The target was the nucleoid-associated protein Lsr2 from Actinomycetota.

Target sequence: MAQKVQVLLVDDLDGSEAEETVSFGLDGSSYEIDLSSSNAKRLREELAPFIEAARKVPAKRGAAKGKAKGKQRTVLSRERSAQIRAWAQQQGKPISERGRIPKSIVDEYEAAHR

Starting minibinder sequence: SYEARRRALERRLRLMMALEFLTDIAIVAMGKANGASRSEIMRAMRASRRVYQAEMRAIRRAINQ

The predicted pose of the binder on its target:
């Protein structure tokens, strides 16, 4: 049986209706927060002086430069890949002994480790 | 002077309001990243807001002396 599901976003600060999901990062960590239009505007206003004072960091040049269109992959260092694979095996997750680590497993590892 | 002191206290009050908001953002963002429940996040925000509100009340009293 097919179902139509609507997702109501709730503002993470005050419980009102959220109209946006705002993404931001700090010190190598990425975050998302669901906000009403008024709270999203306020967040951008409070951050504006810091952004205006900051240097803008260019997009990763190596990844964009060396990549063919049509497929995106996260390139992991050899050591990090081994750490993630060992962790996944310890958790009982379905992972091969070699080949690419699924993005879902990388995301789970990163959520469990900071 | 009285006017200079009052303006300095008003600037500090505006700073506390901004910090309260940005602290709430940080609590929510880190709580969600760490898998905290909505009720745990709300509890942490309420605790943080109480601290900022107490400071803002003290500043408002000083403005009105």
């Amino acid at each position: 049986m097919a179902q139509k599901v609507q997702v109501l976003l709730v503002d993470d600060l005050d419980g009102s209706e959220a109209e946006e999901t705002v993404s931001f990062g700090l010190d190598g960590s990425s975050y998302e927060i669901d906000l009403s239009s008024s709270n999203a505007k306020r967040l951008r206003e409070e951050l504006a002086p810091f952004i205006e004072a900051a240097r803008k960091v260019p997009a990763k040049r190596g990844a964009a430069k060396g990549k063919a269109k049509g497929k995106q992959r996260t390139v992991l260092s050899r050591e990090r890949s081994a750490q993630i694979r060992a962790w996944a095996q310890q958790q009982g997750k379905p992972i091969s002994e070699r080949g690419r680590i699924p993005k879902s497993i990388v995301d789970e590892y990163e959520a469990a480790h900071r | 002077s009285y006017e200079a002191r009052r303006r300095a206290l008003e600037r500090r009050l505006r700073l506390m309001m901004a910090l309260e908001f940005l602290t709430d953002i940080a609590i929510v963002a880190m709580g969600k990243a760490n898998g905290a429940s909505r009720s745990e996040i709300m509890r942490a925000m309420r605790a943080s807001r109480r601290v900022y509100q107490a400071e803002m009340r003290a500043i408002r009293r000083a403005i009105n002396q």

Nobody measured binding here: every structure and outcome came from a computational prediction.

## Variant 1: L22I

We began with L22I, in the binder's first helix, where the leucine rested against target E46. This variant was predicted to bind worse, so the starting design remained the parent. Isoleucine still touched E46, and the contacts alone did not explain the drop.

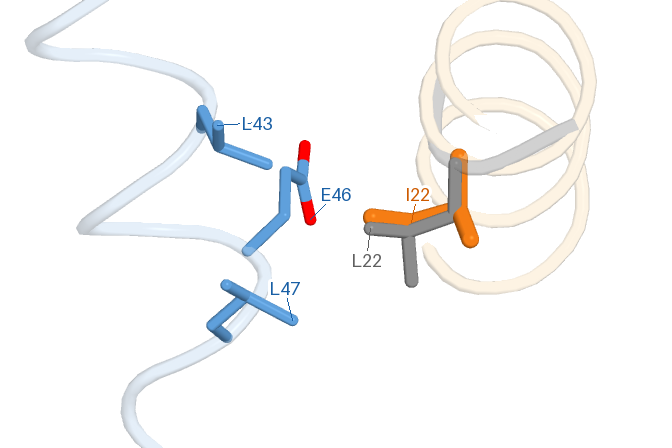
L22I, with the old side chain in gray overlaid on the new pose, the new one in orange, and target L43, E46 and L47 in blue. Dashes in these pictures mark polar contacts in a single prediction; only those that persist from model to model count as bonds in the text.

## Variant 2: K32F

K32F replaced a first-helix lysine that lay against target D12 and formed a salt bridge with it. Predicted binding was far worse, and the binder could not be placed reliably. Phenylalanine has no charge to offer an aspartate, so the lost pairing was a likely cause.

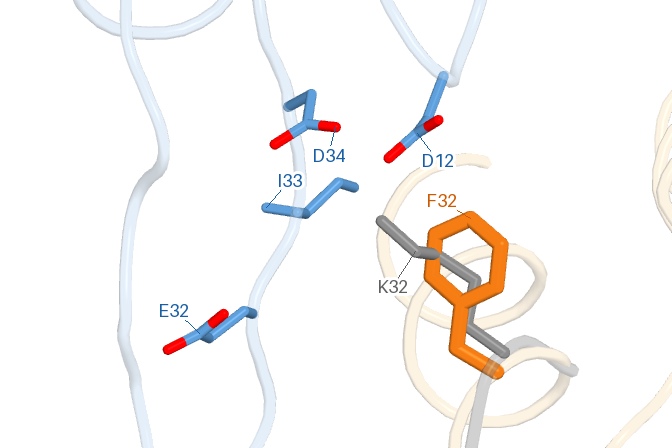
K32F laid onto the parent's pose, beside target D12, E32, I33 and D34.

## Variant 3: A33F/N34W

Next came two aromatic mutations in the first helix, A33F/N34W. Binder A33 touched target Y31, while N34 had no consistent partner. The pair was predicted to bind worse. F33 still met Y31, and W34 found no lasting contact. The added bulk apparently bought nothing, though either mutation could have done the harm.

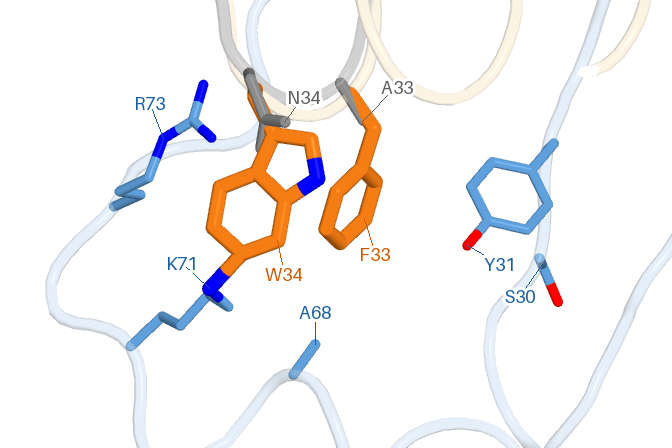
A33F/N34W, with the parent overlaid on the new pose, near target S30, Y31, A68, K71 and R73.

## Variant 4: A18S

A18S added a hydroxyl to a first-helix alanine that only grazed target R42 and E46. This variant was predicted to bind better and became the parent. The serine made a hydrogen bond to E46, which probably explained the gain: a small donor could reach the nearby acid while adding little bulk.

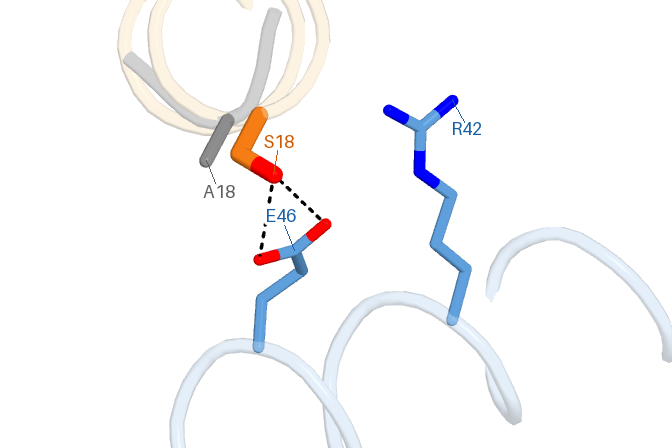
A18S beside target R42 and E46.

## Variant 5: Y2L

Near the binder's N-terminus, Y2L changed a tyrosine that had no regular contact with the target. Predicted binding stayed about the same, and the mutation was not kept. Leucine made no steady contact either, as we might expect away from the interface.

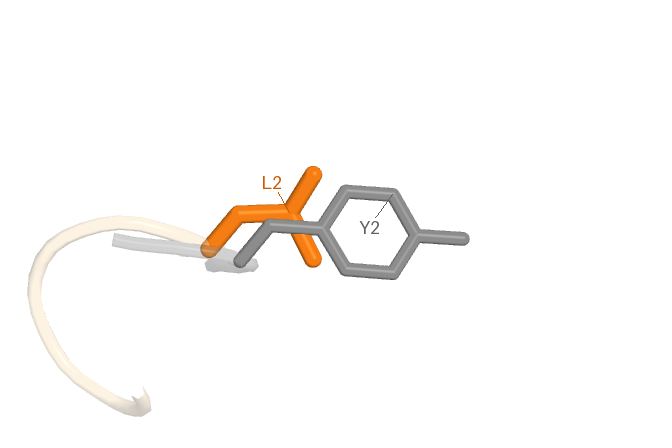
Y2L, with no target residue close enough to draw.

## Variant 6: F21S/A29I

F21S/A29I altered two first-helix positions. Binder F21 nestled among target L13, N39, R42, L43 and E46, and A29 sat against target F24 and Y31. The variant was predicted to bind far worse, with no dependable pose. Serine may have emptied the ring's space, or isoleucine may have crowded the target's aromatics; the two effects could not be separated.

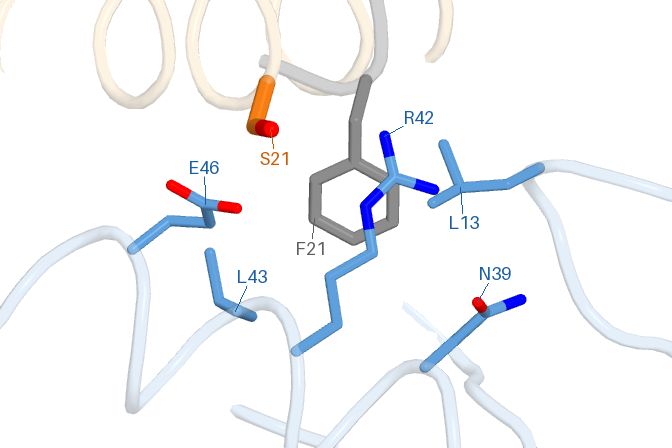
F21S among target L13, N39, R42, L43 and E46.

## Variant 7: I25Y

Binder I25, also in the first helix, fitted into a hydrophobic patch made of target L13, F24, I33, L35 and L43. With I25Y, the design was predicted to bind far worse, and its position on the target became uncertain. A patch that suited isoleucine plausibly had trouble accommodating a long ring with a polar tip.

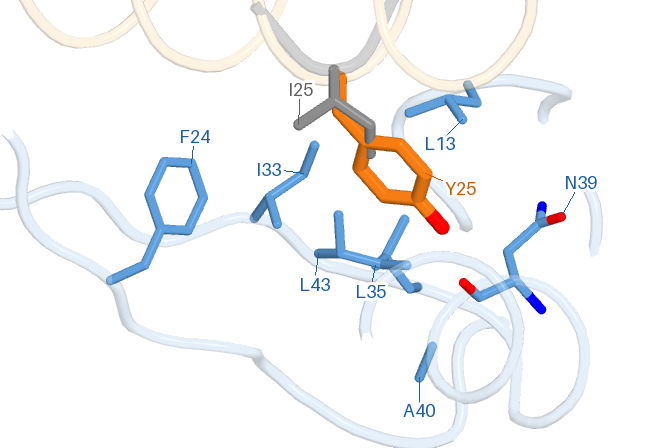
I25Y laid onto the parent's pose, with target residues including L13, F24, I33, L35 and L43.

## Variant 8: R49E

Over in the second helix, R49E reversed the charge of an arginine that donated a hydrogen bond to the backbone of target L13. The prediction was essentially unchanged, and the parent kept R49. Glutamate had no stable partner on the target, suggesting that this hydrogen bond contributed little.

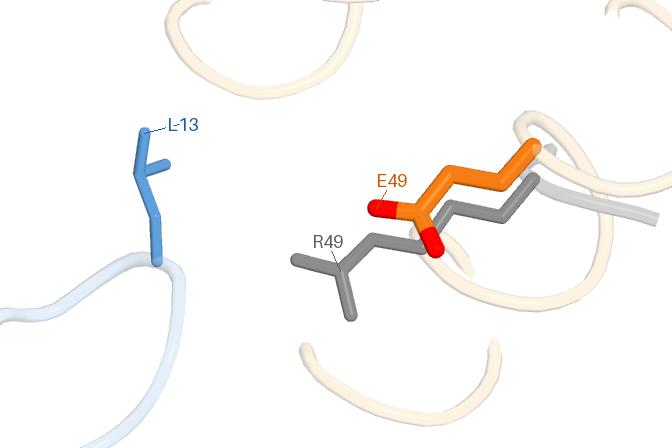
R49E beside target L13.

## Variant 9: V28I

V28I added one carbon to a first-helix valine that contacted target D12, L13 and I33. The result was worse predicted binding. Isoleucine kept those neighbors, but binder F21 lost its contact with target N39, and binder R38 lost its salt bridge to D12. The larger side chain may have nudged the binder out of place.

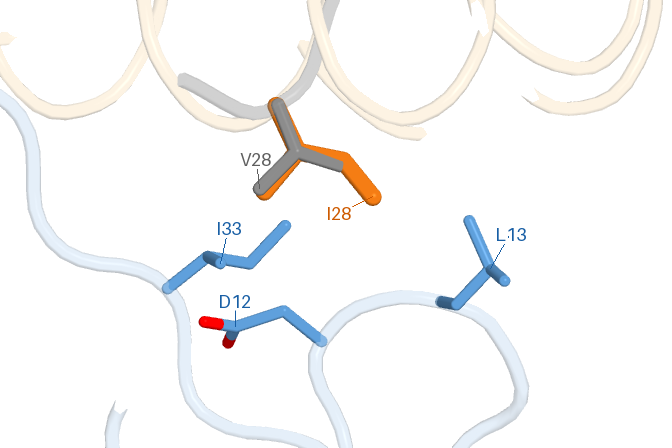
V28I against target D12, L13 and I33.

## Variant 10: L22V/R38A

L22V/R38A shortened a residue in each helix: L22, which leaned on target E46, and R38, which paired with target D12. This combination was predicted to bind far worse and gave no trustworthy pose. Reduced packing, the missing salt bridge or both could have been responsible.

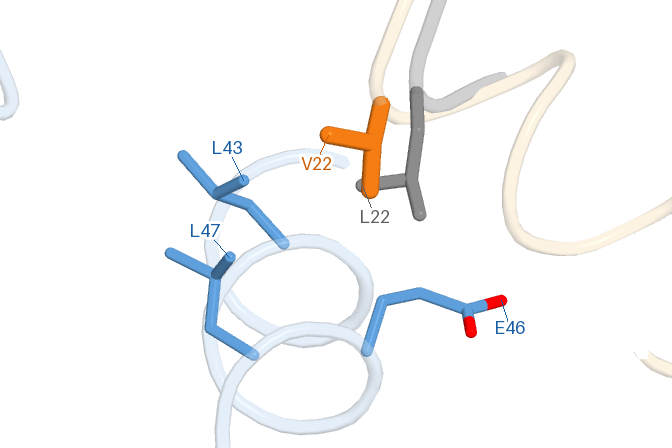
L22V near target L43, E46 and L47.

## Variant 11: A33K/M45L

A33K/M45L also involved both helices, where A33 touched target Y31 and M45 touched target L13. The variant was predicted to bind better, and both mutations joined A18S in the parent. K33 kept the Y31 contact and added a hydrogen bond to the backbone of target S30, while L45 only brushed target D12 and L13. The new bond was a plausible contributor, but neither mutation was tested alone.

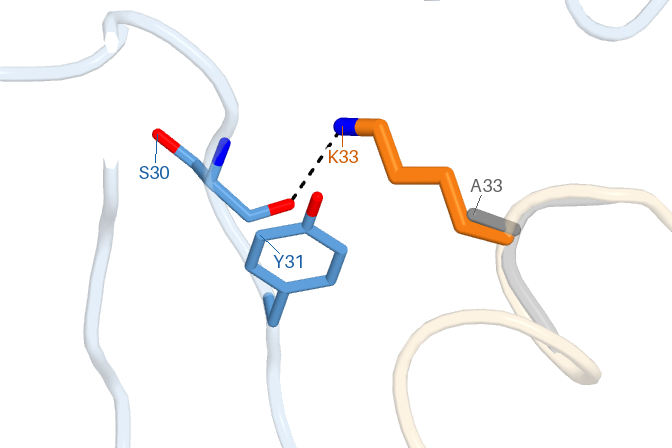
A33K beside target S30 and Y31, with the previous parent overlaid on the new pose.

## Variant 12: F21M

F21M put a flexible hydrophobic chain where the binder's ring met target L13, N39, R42, L43 and E46. Binding was predicted to be far worse, and no reliable arrangement emerged. Hydrophobicity alone seemed insufficient here; the shape of phenylalanine probably mattered too.

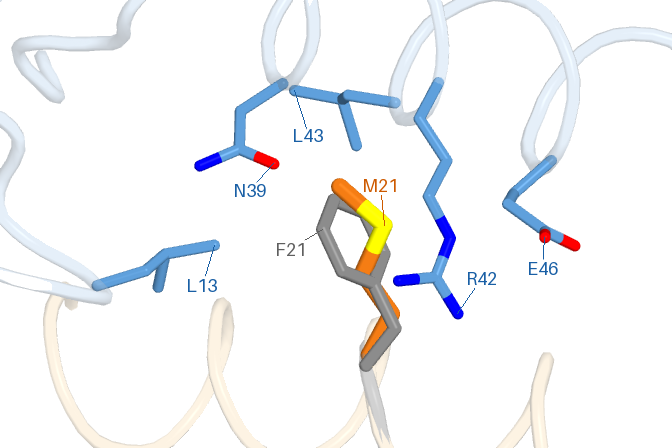
F21M among target L13, N39, R42, L43 and E46.

## Variant 13: V28A

V28A trimmed the valine lying against target D12, L13 and I33. This design was predicted to bind better and took over as the parent. Alanine only skimmed those residues, but binder L45 now settled against L13. Less bulk at position 28 may have let the second helix sit closer, consistent with the setback from isoleucine.

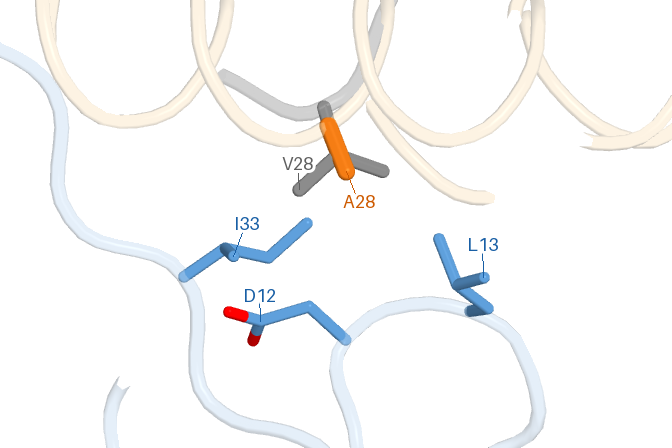
V28A beside target D12, L13 and I33.

## Variant 14: S18N/L22Y

S18N/L22Y changed two binder residues facing target E46, the serine that hydrogen-bonded to it and the leucine that rested on it. Together they gave far worse predicted binding. Y22 touched E46 and hydrogen-bonded to both its side chain and backbone, but N18 touched it without a hydrogen bond, and binder F21 lost target N39. The larger residues perhaps disturbed the fit more than the new bonds could repay.

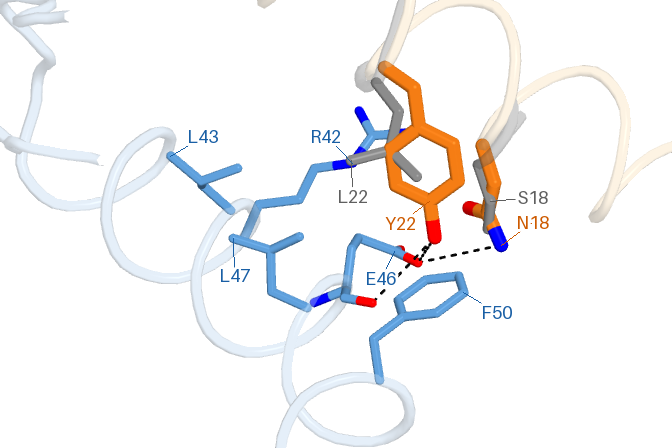
S18N/L22Y with target R42, L43, E46, L47 and F50.

## Variant 15: F21R

F21R brought a positive charge to the phenylalanine's site among target L13, N39, R42, L43 and E46. It was predicted to bind far worse, leaving the pose unresolved. Despite the nearby E46, burying a charge beside two leucines and another arginine was probably costly.

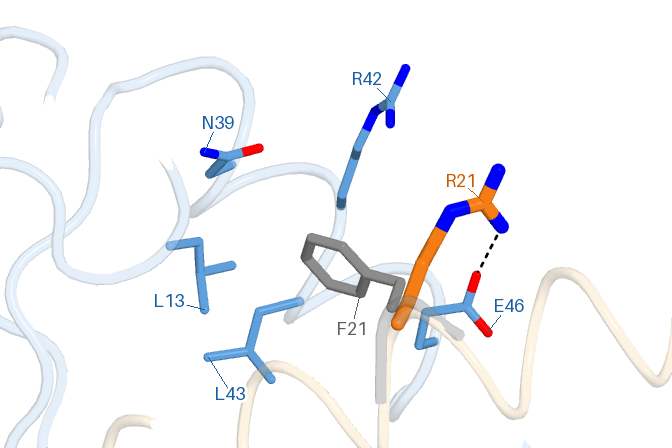
F21R among target L13, N39, R42, L43 and E46.

## Variant 16: A28L

A28L enlarged the alanine that lightly touched target D12, L13 and I33. The variant was predicted to bind far worse and had no convincing placement. With alanine favored over valine, and both isoleucine and leucine disfavored, limited room was the simplest reading.

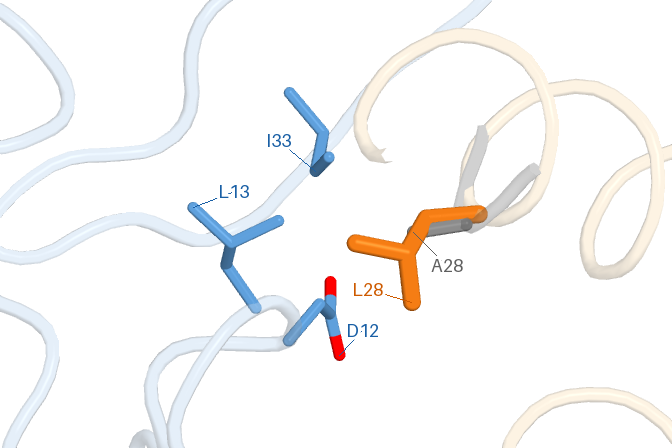
A28L beside target D12, L13 and I33.

## Variant 17: F21W

F21W placed a larger aromatic where phenylalanine contacted target L13, N39, R42, L43 and E46. Predicted binding was far worse. Tryptophan retained those neighbors, but the backbone hydrogen bond from binder M17 to R42 disappeared, as did the contact between binder D24 and L13. Making room for the bigger ring likely displaced the surrounding helix.

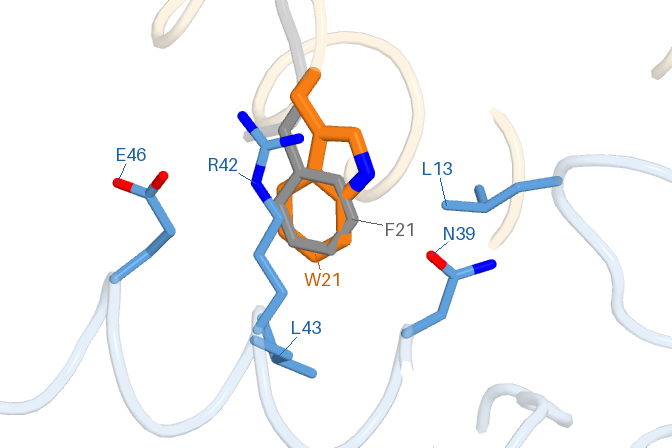
F21W among target L13, N39, R42, L43 and E46.

## The final design and what the target favored

The best design carried A18S/V28A/A33K/M45L and was predicted to bind far better than the start.

Final sequence: SYEARRRALERRLRLMMSLEFLTDIAIAAMGKKNGASRSEIMRALRASRRVYQAEMRAIRRAINQ

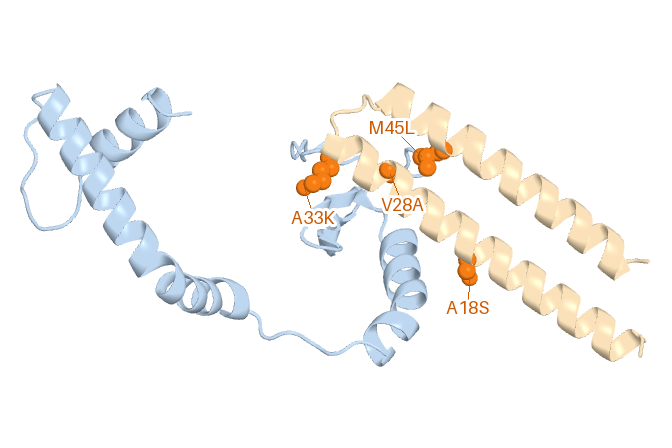
The final complex, with the target in pale blue, the binder in pale orange and the mutated side chains as orange spheres.

So what did Lsr2 want from a binder? The predictions favored a hydrophobic center on the first helix, with F21 and I25 against target L13, L43 and their neighbors. Every replacement tried at either position fared far worse. Nearby, position 28 did best as a small alanine.

Around that center, they favored well-placed polar groups: binder S18 donating a hydrogen bond to target E46, with L22 alongside, and binder K32 pairing with target D12 and, in the final model, D34. Binder R38 also paired with D12, though its role was never isolated. K33, at target S30 and Y31, and L45, at target L13, were favored as a pair. Binder positions 2 and 49 tolerated the mutations tried.

The predictions argued against reshaping F21, putting tyrosine at 25, adding bulk at 28, or trading the charge of K32 for an aromatic ring.